A phenylalanine, set in a loop just past a glutamate-rich helix, marked this site on a DUF6894 domain-containing protein from an unclassified Methylobacterium. The binder was a nanobody. Structures and outcomes alike were computed, so each verdict on binding is a prediction from a modelled interface, not a measurement.

The target, possibly one domain of the protein: MSERFYFDLENGVITISDKEGVEAASLEEAMDEARKVISEMAEEIAEAFPGETWLLVVRDEAGSLVARLPIKA

The starting nanobody, numbered sequentially like the target: QVKLQQSGGGLVQPGGSLRLSCAASESLGPGSTSGWYRQAPGNQRELVATISYSGRTNYADSVKGRFTISRDNAKNTVYLQMNNLEPGDTAVYYCNLYSLEGIRDRRDYWGQGTQVTVSS

Co-folded model of the target and the binder:
């Protein structure tokens, strides 16, 4: 049985909502995927938004906050 | 697809000024940042200045105090005012629009480039 998690992007001013979500078998798998996504986009975010802190915000299917992870290499 | 149309540039004497413009074919979103980059022959493209949708700016150390980036959201246009130009500013200048729409939707647009030449 899988569960759907949502990876929103935030910079302290705006939130960019993940409308599609990520399917994972567990919270642990969702967090592993979140760290992979962060690794893939960290350099791109740093180049595009110098001096800004961006977060990947993990929410569960009910919309509850699971984690807020900095998008850093 | 967003198109970025650059204008301005040209030949100028040291100490002179130029203003570059970059017009986007569509509205800039709140998850966007616009920027100017430059590339001299034989060098890597380097950041000159960025401006976020909210107006937060960042500048390369080599241009601080001389260059000003600004944005007109109503015209979807970003400007680079370049004052007190030096021969070391000679390069092709590119405008950039980066739009962060989600973890799976990250868009990166570049203008065609404009030559700035500061002759000694």
């Amino acid at each position: 049985m899988s569960e759907r998690f949502y990876f929103d992007l935030e910079n302290g001013v705006i939130t960019i909502s993940d409308k599609e979500g990520v399917e994972a078998a567990s919270l642990e798998e969702a967090m592993d995927e979140a760290r992979k996504v962060i690794s893939e986009m960290a350099e791109e975010i740093a180049e595009a938004f110098p001096g800004e802190t961006w977060l990947l915000v993990v929410r569960d299917e009910a919309g509850s906050l699971v984690a807020r992870l900095p998008i850093k290499a | 697809q967003v198109k970025l149309q650059q204008s301005g540039g040209g030949l100028v004497q040291p100490g002179g000024s130029l203003r570059l413009s970059c017009a986007a074919s569509e509205s800039l979103g709140p998850g966007s940042t616009s920027g100017w980059y430059r590339q001299a022959p034989g060098n890597q493209r380097e950041l000159v200045a960025t401006i976020s949708y909210s107006g937060r700016t960042n500048y390369a150390d080599s241009v601080k105090g001389r260059f000003t980036i600004s944005r007109d959201n109503a015209k979807n246009t970003v400007y680079l005012q370049m004052n007190n130009l030096e021969p070391g500013d000679t390069a092709v200048y590119y405008c950039n629009l980066y739009s962060l729409e989600g973890i799976r939707d990250r868009r990166d647009y570049w203008g065609q480039g404009t030559q700035v030449t500061v002759s000694s």

That phenylalanine, the target's F49, met the binder's T33 in CDR1 and Y98 and L100 in CDR3. Nearby, the target offered a hydrophobic patch around F7, L9 and V37, and the acidic D18, E20, E44 and E52. Each variant was built on and compared with the parent, the best design so far.

The first variant changed S to D at position 52 in CDR2 and I to W at position 103 in CDR3. The serine had grazed the target's E52, and the isoleucine had packed on its F7, L9 and V37. By the model, this variant was more likely to bind, and it became the parent. The tryptophan kept those contacts, reached the target's V22 and hydrogen-bonded to D18, while the aspartate lay against F49, close to the like-charged E52. A large ring with an NH plausibly suited a greasy patch with an acidic rim, though neither change was tested alone.

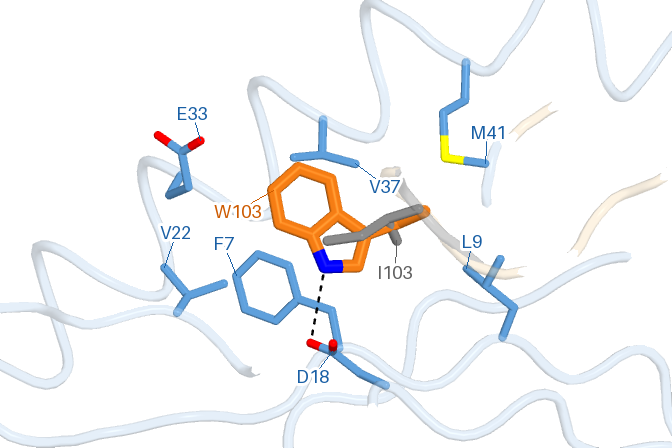
I to W at position 103 near the target's F7, L9, D18, V22 and V37, with the old side chain gray, the new one orange and target residues blue. Each close-up shows one of several predicted models, with close polar atoms joined by dashes; the discussion ignores those that don't recur across predictions.

Next came T to L at position 33 and R to H at position 104 in CDR3. The threonine had touched the target's A48 and F49, hydrogen-bonding to the A48 backbone; the arginine had formed salt bridges with D18 and E20 and a hydrogen bond to the G21 backbone. The model rated binding far less likely. Both replacements merely packed against the target. Histidine, shorter and mostly neutral, probably could not replace arginine in an acidic loop.

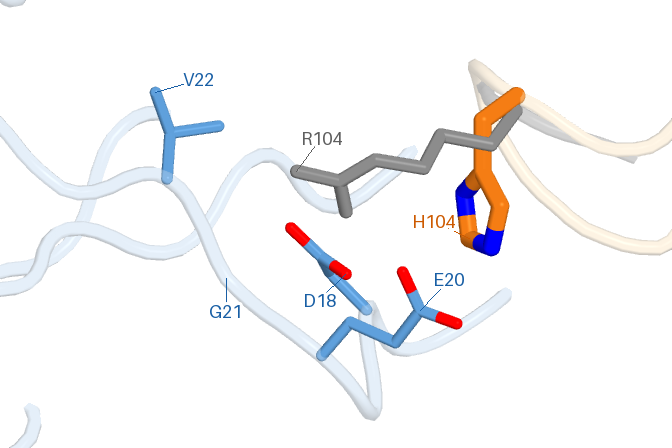
R to H at position 104, with the target's D18, E20, G21 and V22.

Another variant changed S to P at position 32 in CDR1 and N to D at position 58 in CDR2. The serine had brushed the target's F49, and the asparagine had rested on P50. Predicted binding became much less likely. Neither new residue held a steady contact. Proline may have constrained the loop, or the added negative charge may have suited this acidic target poorly.

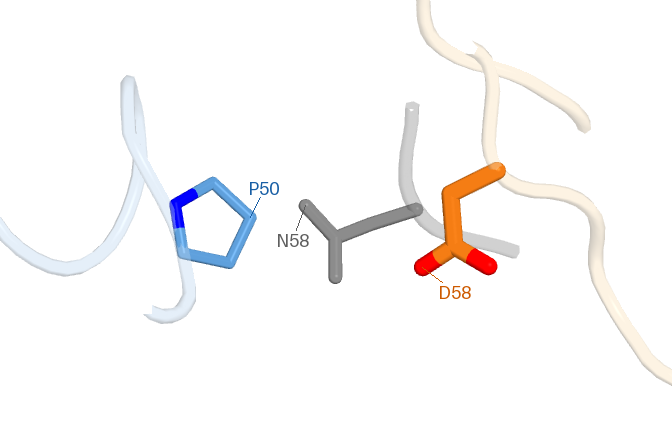
N to D at position 58, with the target's P50.

S to N at position 32 was then paired with T to G at position 33, replacing the serine's faint touch on the target's F49 and the threonine's hold on A48 and F49. The result was more likely to bind, by the model, and both changes were carried forward. Yet the new residues only grazed F49, and the threonine's hydrogen bond was gone. The contacts did not explain the gain.

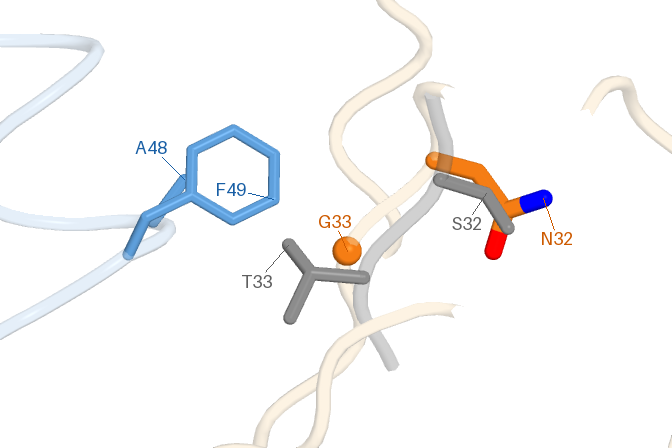
S to N at position 32 and T to G at position 33, with the target's A48 and F49.

In CDR2, D to N at position 52 came with N to K at position 58. The aspartate had sat on the target's F49 near E52, and the asparagine on P50. The model made this variant far less likely to bind. The binder's N52 hydrogen-bonded to the target's E52 and the lysine still met P50, but the binder's R56 lost its salt bridge to E52. That loss may have mattered, though the cause remained unclear.

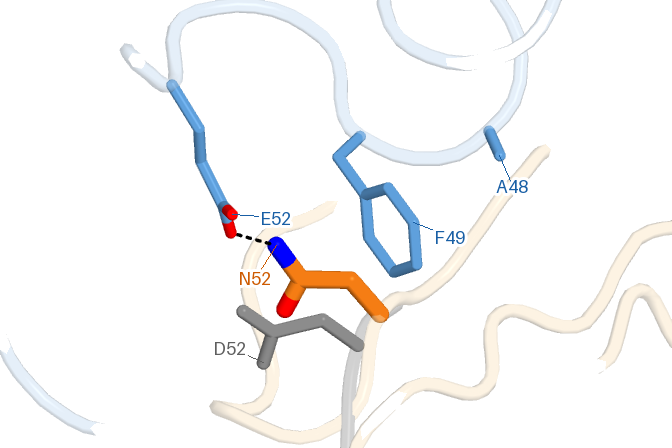
D to N at position 52, with the target's A48, F49 and E52.

The next changes were R to N at position 56 in CDR2 and R to Y at position 104. The former arginine had paired with the target's E52, the latter with D18 and E20. Binding was predicted to be far less likely, and the nanobody could not be placed reliably. Removing positive charge from both ends of an acidic site was a plausible cause.

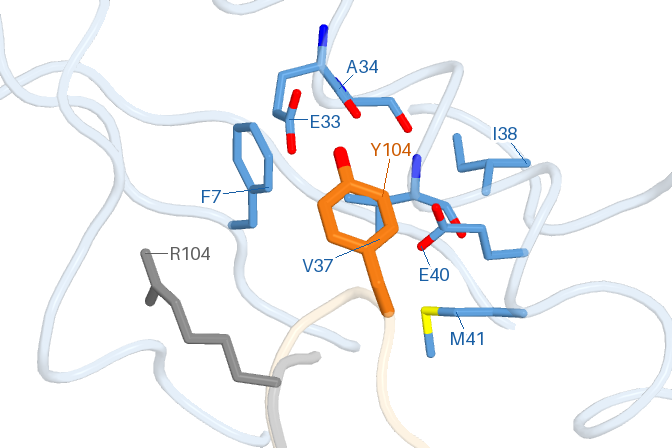
R to Y at position 104, overlaid on the parent's pose, with the target's F7, E33, V37, E40 and M41.

R to Y at position 104 was also combined with D to N at position 52, giving up the arginine's bonds to the target's D18, E20 and G21 and the aspartate's contact with F49. This variant was much less likely to bind in the model. The asparagine hydrogen-bonded to the target's E52, while the tyrosine lay against D18 and E20 without salt bridges, suggesting that packing was no substitute for charge there.

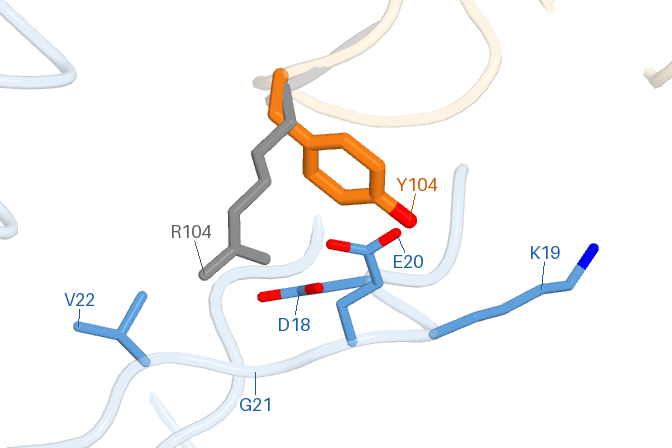
R to Y at position 104, with the target's D18, K19, E20 and G21.

D to N at position 52 next accompanied W to V at position 103. The aspartate had touched the target's F49, and the tryptophan had spanned the hydrophobic patch out to D18. The predicted likelihood of binding fell sharply. The pose shifted, with the asparagine bonding to the target's A48 backbone. Valine met F7, L9, V37 and M41 but not D18 or V22, and was probably too small to anchor the loop.

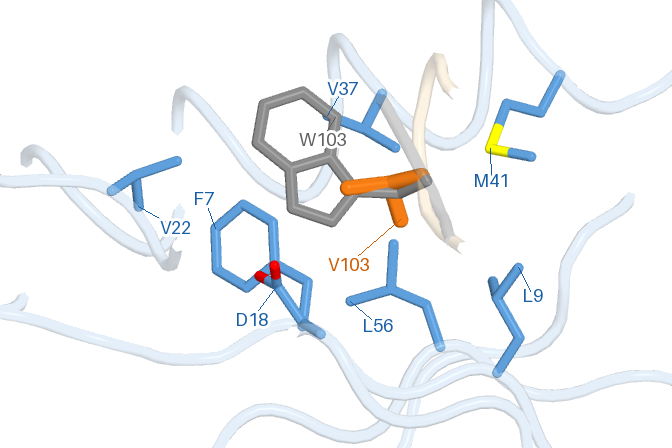
W to V at position 103, with the target's F7, L9, D18, V22, V37 and M41.

G to S at position 31 in CDR1 was then tried with D to N at position 52. The glycine had skimmed the target's I14, I16 and F49; the aspartate had lain on F49 near E52. The model judged this pair more likely to bind, and it became the parent. The serine's contacts stayed faint, but the asparagine packed on the target's F49, P50 and E52 and hydrogen-bonded to E52 and the P50 backbone. The binder's L47 and T50 also engaged the target's E47, although R56 lost its salt bridge. Replacing a repelling charge with a hydrogen-bond donor probably helped, but the same change had appeared in losing variants, so its partner seemed to matter.

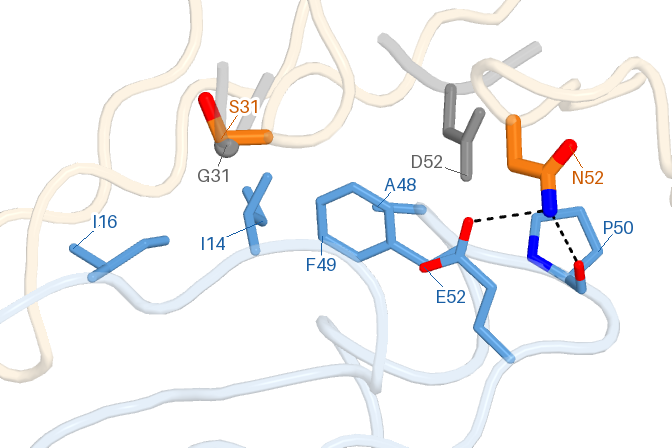
G to S at position 31 and D to N at position 52, with the target's I14, I16, F49, P50 and E52.

A further variant changed S to D at position 34 in CDR1 and G to R at position 102 in CDR3. The serine had just reached the target's A48, and the glycine L9 and I16. Binding became far less likely, by the model, and no dependable pose emerged. Larger, charged side chains may have fitted badly against these nonpolar neighbors.

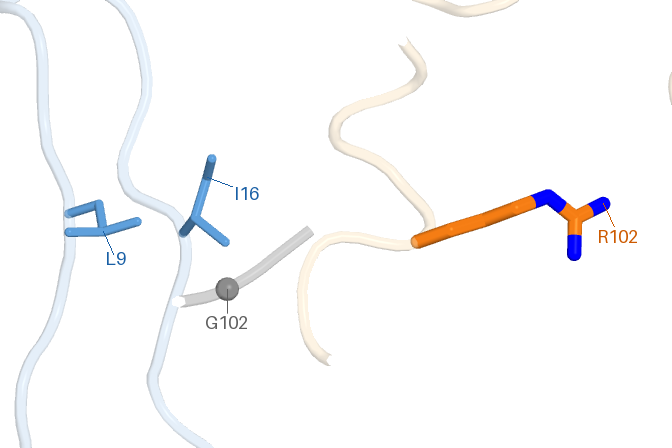
G to R at position 102, overlaid on the parent's pose, with the target's L9 and I16.

P to F at position 30 in CDR1 came with E to Q at position 101 in CDR3. The proline had rested on the target's I14, and the glutamate had brushed I16. The variant was predicted to be much less likely to bind. Both replacements made only glancing contact, and the binder's framework residues Y37 and L47 lost their hold on the target's E47. Proline may have been shaping CDR1.

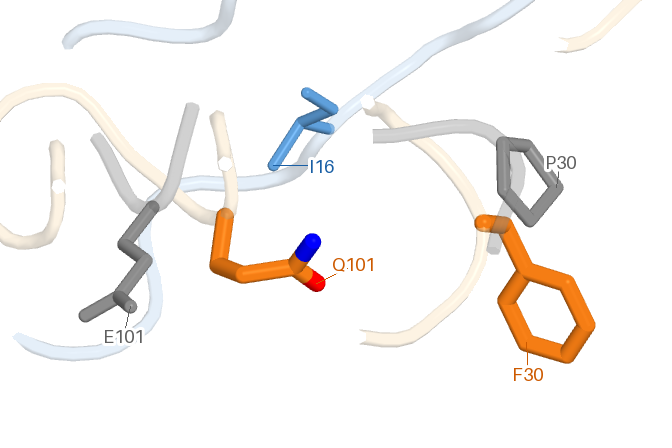
P to F at position 30 and E to Q at position 101, with the target's I16 and the parent overlaid on the variant's pose.

Then came G to L at position 33 and Y to N at position 98 in CDR3. The glycine had grazed the target's A48 and F49; the tyrosine had packed on both and on E44, to which it also hydrogen-bonded. The model put binding at a far lower likelihood. Leucine gained packing on A48 and F49, but asparagine kept only A48. The lost ring and hydroxyl probably mattered, although leucine at position 33 had also featured in an earlier loss.

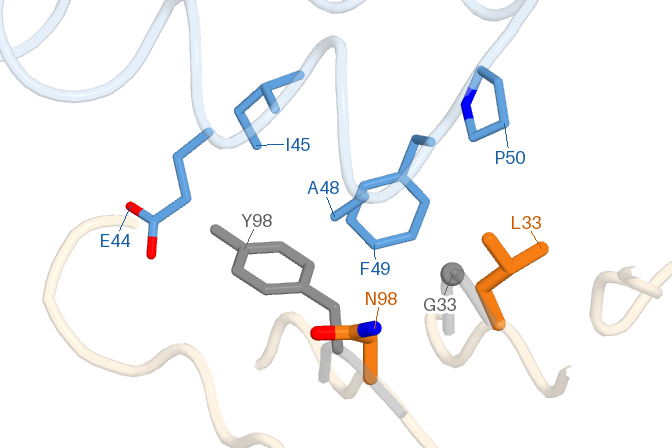
G to L at position 33 and Y to N at position 98, with the target's E44, A48 and F49.

N to I at position 52 was paired with G to A at position 102. The asparagine had hydrogen-bonded to the target's P50 backbone and E52, and the glycine had skimmed L9 and I16. By the model, this variant was less likely to bind. Alanine's contacts resembled glycine's, while isoleucine packed on the target's F49 and E52 without hydrogen bonds, suggesting that this spot preferred a polar side chain.

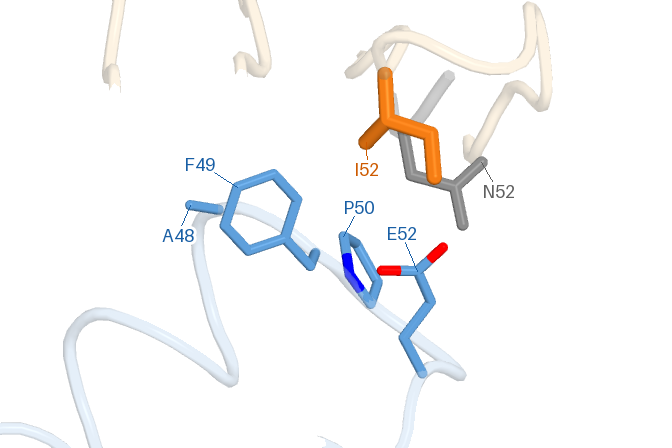
N to I at position 52, with the target's F49, P50 and E52.

Another variant changed S to G at position 31 and W to L at position 103. The serine had lightly touched the target's I14, I16 and F49, and the tryptophan had covered the hydrophobic patch. Modelled binding was far less likely. Glycine's contacts stayed faint, but the pose moved, and leucine held the target's F7, L9 and V37 without D18 or V22. As with valine, hydrophobicity alone seemed not to match tryptophan.

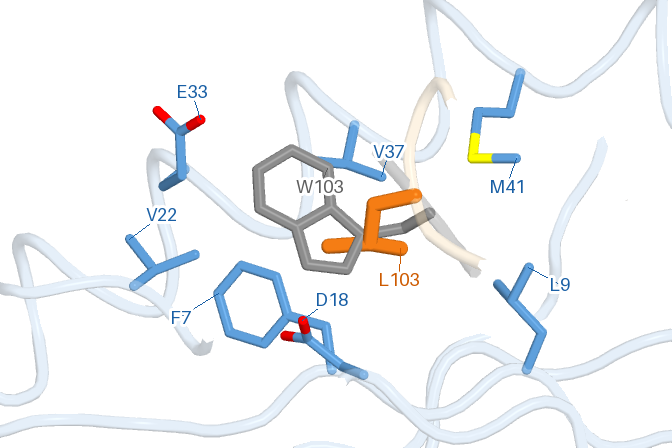
W to L at position 103, with the target's F7, L9, D18, V22 and V37.

Y to A at position 98 and R to G at position 104 removed the side chains that had met the target's E44, A48 and F49 and its D18, E20 and G21, respectively. The model found binding much less likely and gave no trustworthy placement. Losing both anchors probably left CDR3 too little to hold.

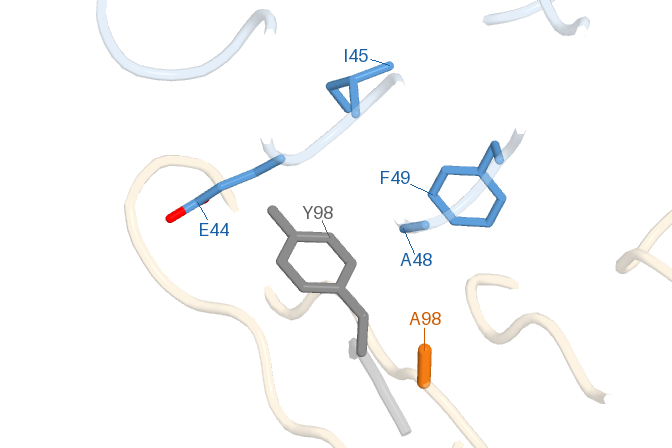
Y to A at position 98, with the target's E44, I45, A48 and F49.

R to G at position 104 was also tried with I to P at position 51 in CDR2. The arginine had gripped the target's acidic loop at D18, whereas the isoleucine had scarcely met A48 and P50. This variant was far less likely to bind, by prediction, and its pose was uncertain. Either the missing charge or a backbone distorted by proline could have been responsible.

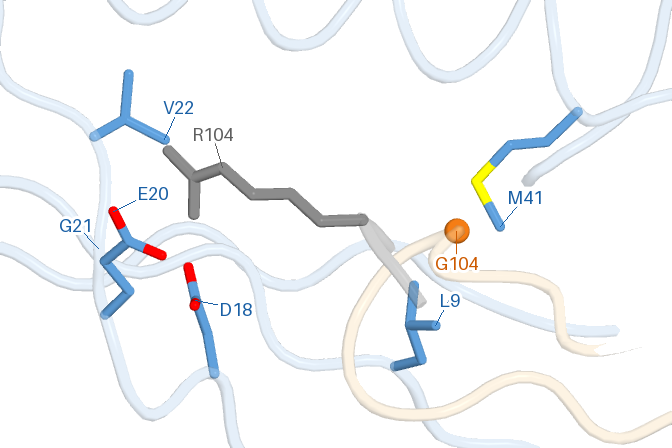
R to G at position 104, overlaid on the parent's pose, with the target's D18, E20 and G21.

Next were S to T at position 31 and Y to F at position 98. The serine had brushed the target's I14, I16 and F49, and the tyrosine had linked E44, A48 and F49. In the model, the chance of binding dropped steeply. Threonine packed on I14 and I16, while phenylalanine kept A48 and F49 but lost E44. That pointed to the tyrosine's hydroxyl, though crowding by threonine could not be excluded.

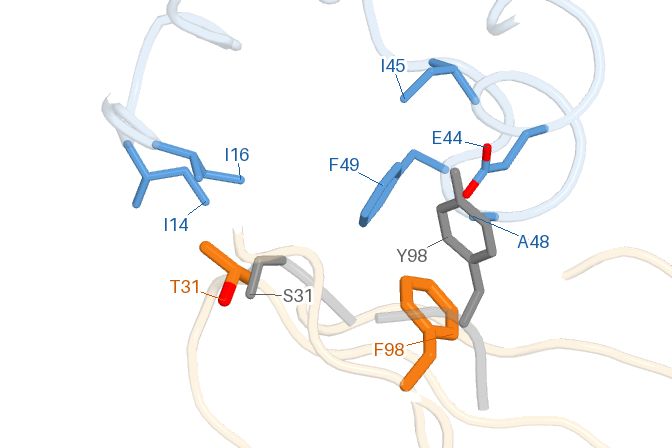
S to T at position 31 and Y to F at position 98, with the target's I14, I16, E44, A48 and F49.

Within CDR3, L to V at position 100 came with W to R at position 103. The leucine had nestled among the target's L9, I16, I45, F49 and W54, and the tryptophan on the adjoining patch. Binding was far less likely, by the model, with no credible pose. Shortening one hydrophobic anchor and charging the other probably undermined the core.

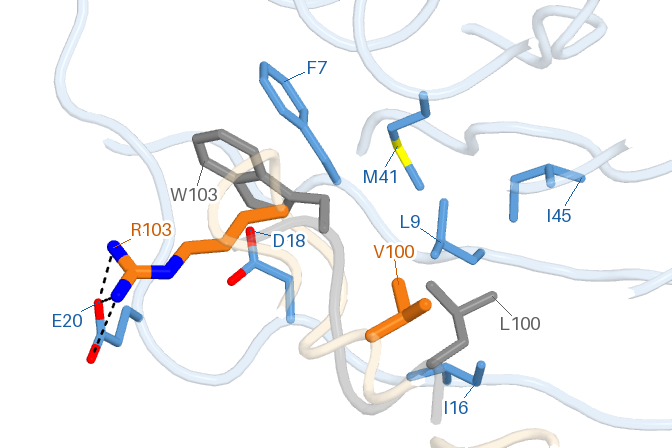
L to V at position 100 and W to R at position 103, with the target's F7, L9, I16, D18, M41 and I45.

S to G at position 31 was then combined with R to S at position 56. The serine had grazed the target's I14, I16 and F49, and the arginine P50 and G51. The model rated this variant much less likely to bind. Glycine's contacts were faint, the new serine had no lasting ones, and the binder's L47 and T50 let go of the target's E47. Even lightly touching residues may have helped set the pose.

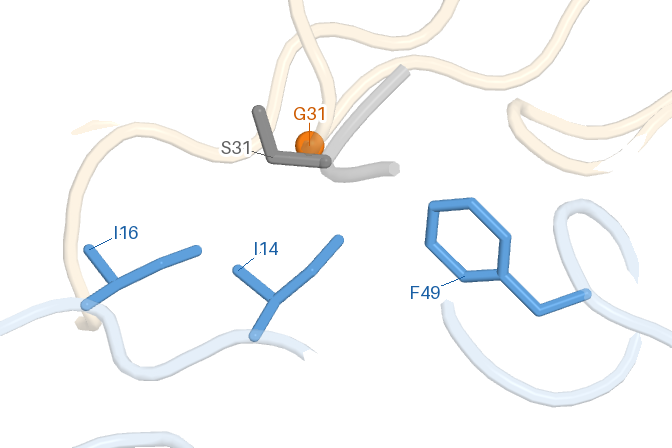
S to G at position 31, with the target's I14, I16 and F49.

The best design overall was therefore the ninth variant, carrying S31, N32, G33, N52 and W103. It had a confidently modelled interface and was predicted to be far more likely to bind than the start.

Its sequence: QVKLQQSGGGLVQPGGSLRLSCAASESLGPSNGSGWYRQAPGNQRELVATINYSGRTNYADSVKGRFTISRDNAKNTVYLQMNNLEPGDTAVYYCNLYSLEGWRDRRDYWGQGTQVTVSS

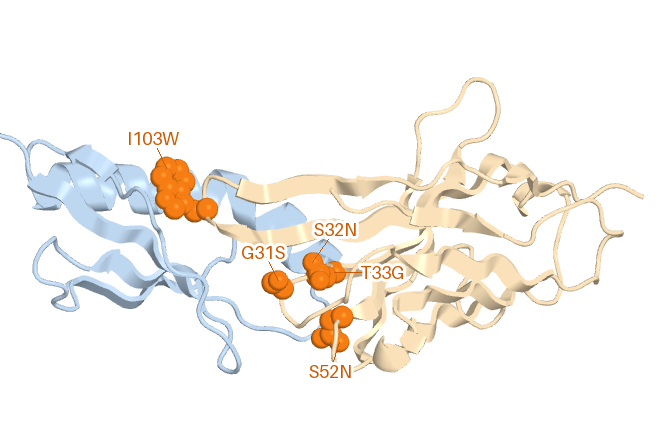
The final complex, with the target pale blue, the binder pale orange and side chains that differ from the start as orange spheres.

Because changes always came in pairs, the lessons for single positions remained inferences. The predictions favored a hydrophobic CDR3 core with polar edges: leucine at binder position 100 among the target's L9, I16, I45, F49 and W54, and tryptophan at 103 covering F7, L9, V22 and V37 while bonding to D18. They favored tyrosine at 98, with its ring on the target's F49 and its hydroxyl toward E44, and arginine at 104 against D18. The binder's R106, never varied, added a salt bridge to E44.

Outside CDR3, the model preferred proline at 30, glycine at 33 alongside asparagine at 32, and asparagine at 52 together with serine at 31. The binder's N58 rested on the target's P50, and its Y37, L47 and T50 held the target's E47. The predictions argued against shrinking the CDR3 anchors, removing the tyrosine's hydroxyl, stripping arginines from a binder facing so acidic a surface, and putting bulk or charge at positions 33, 34 and 102.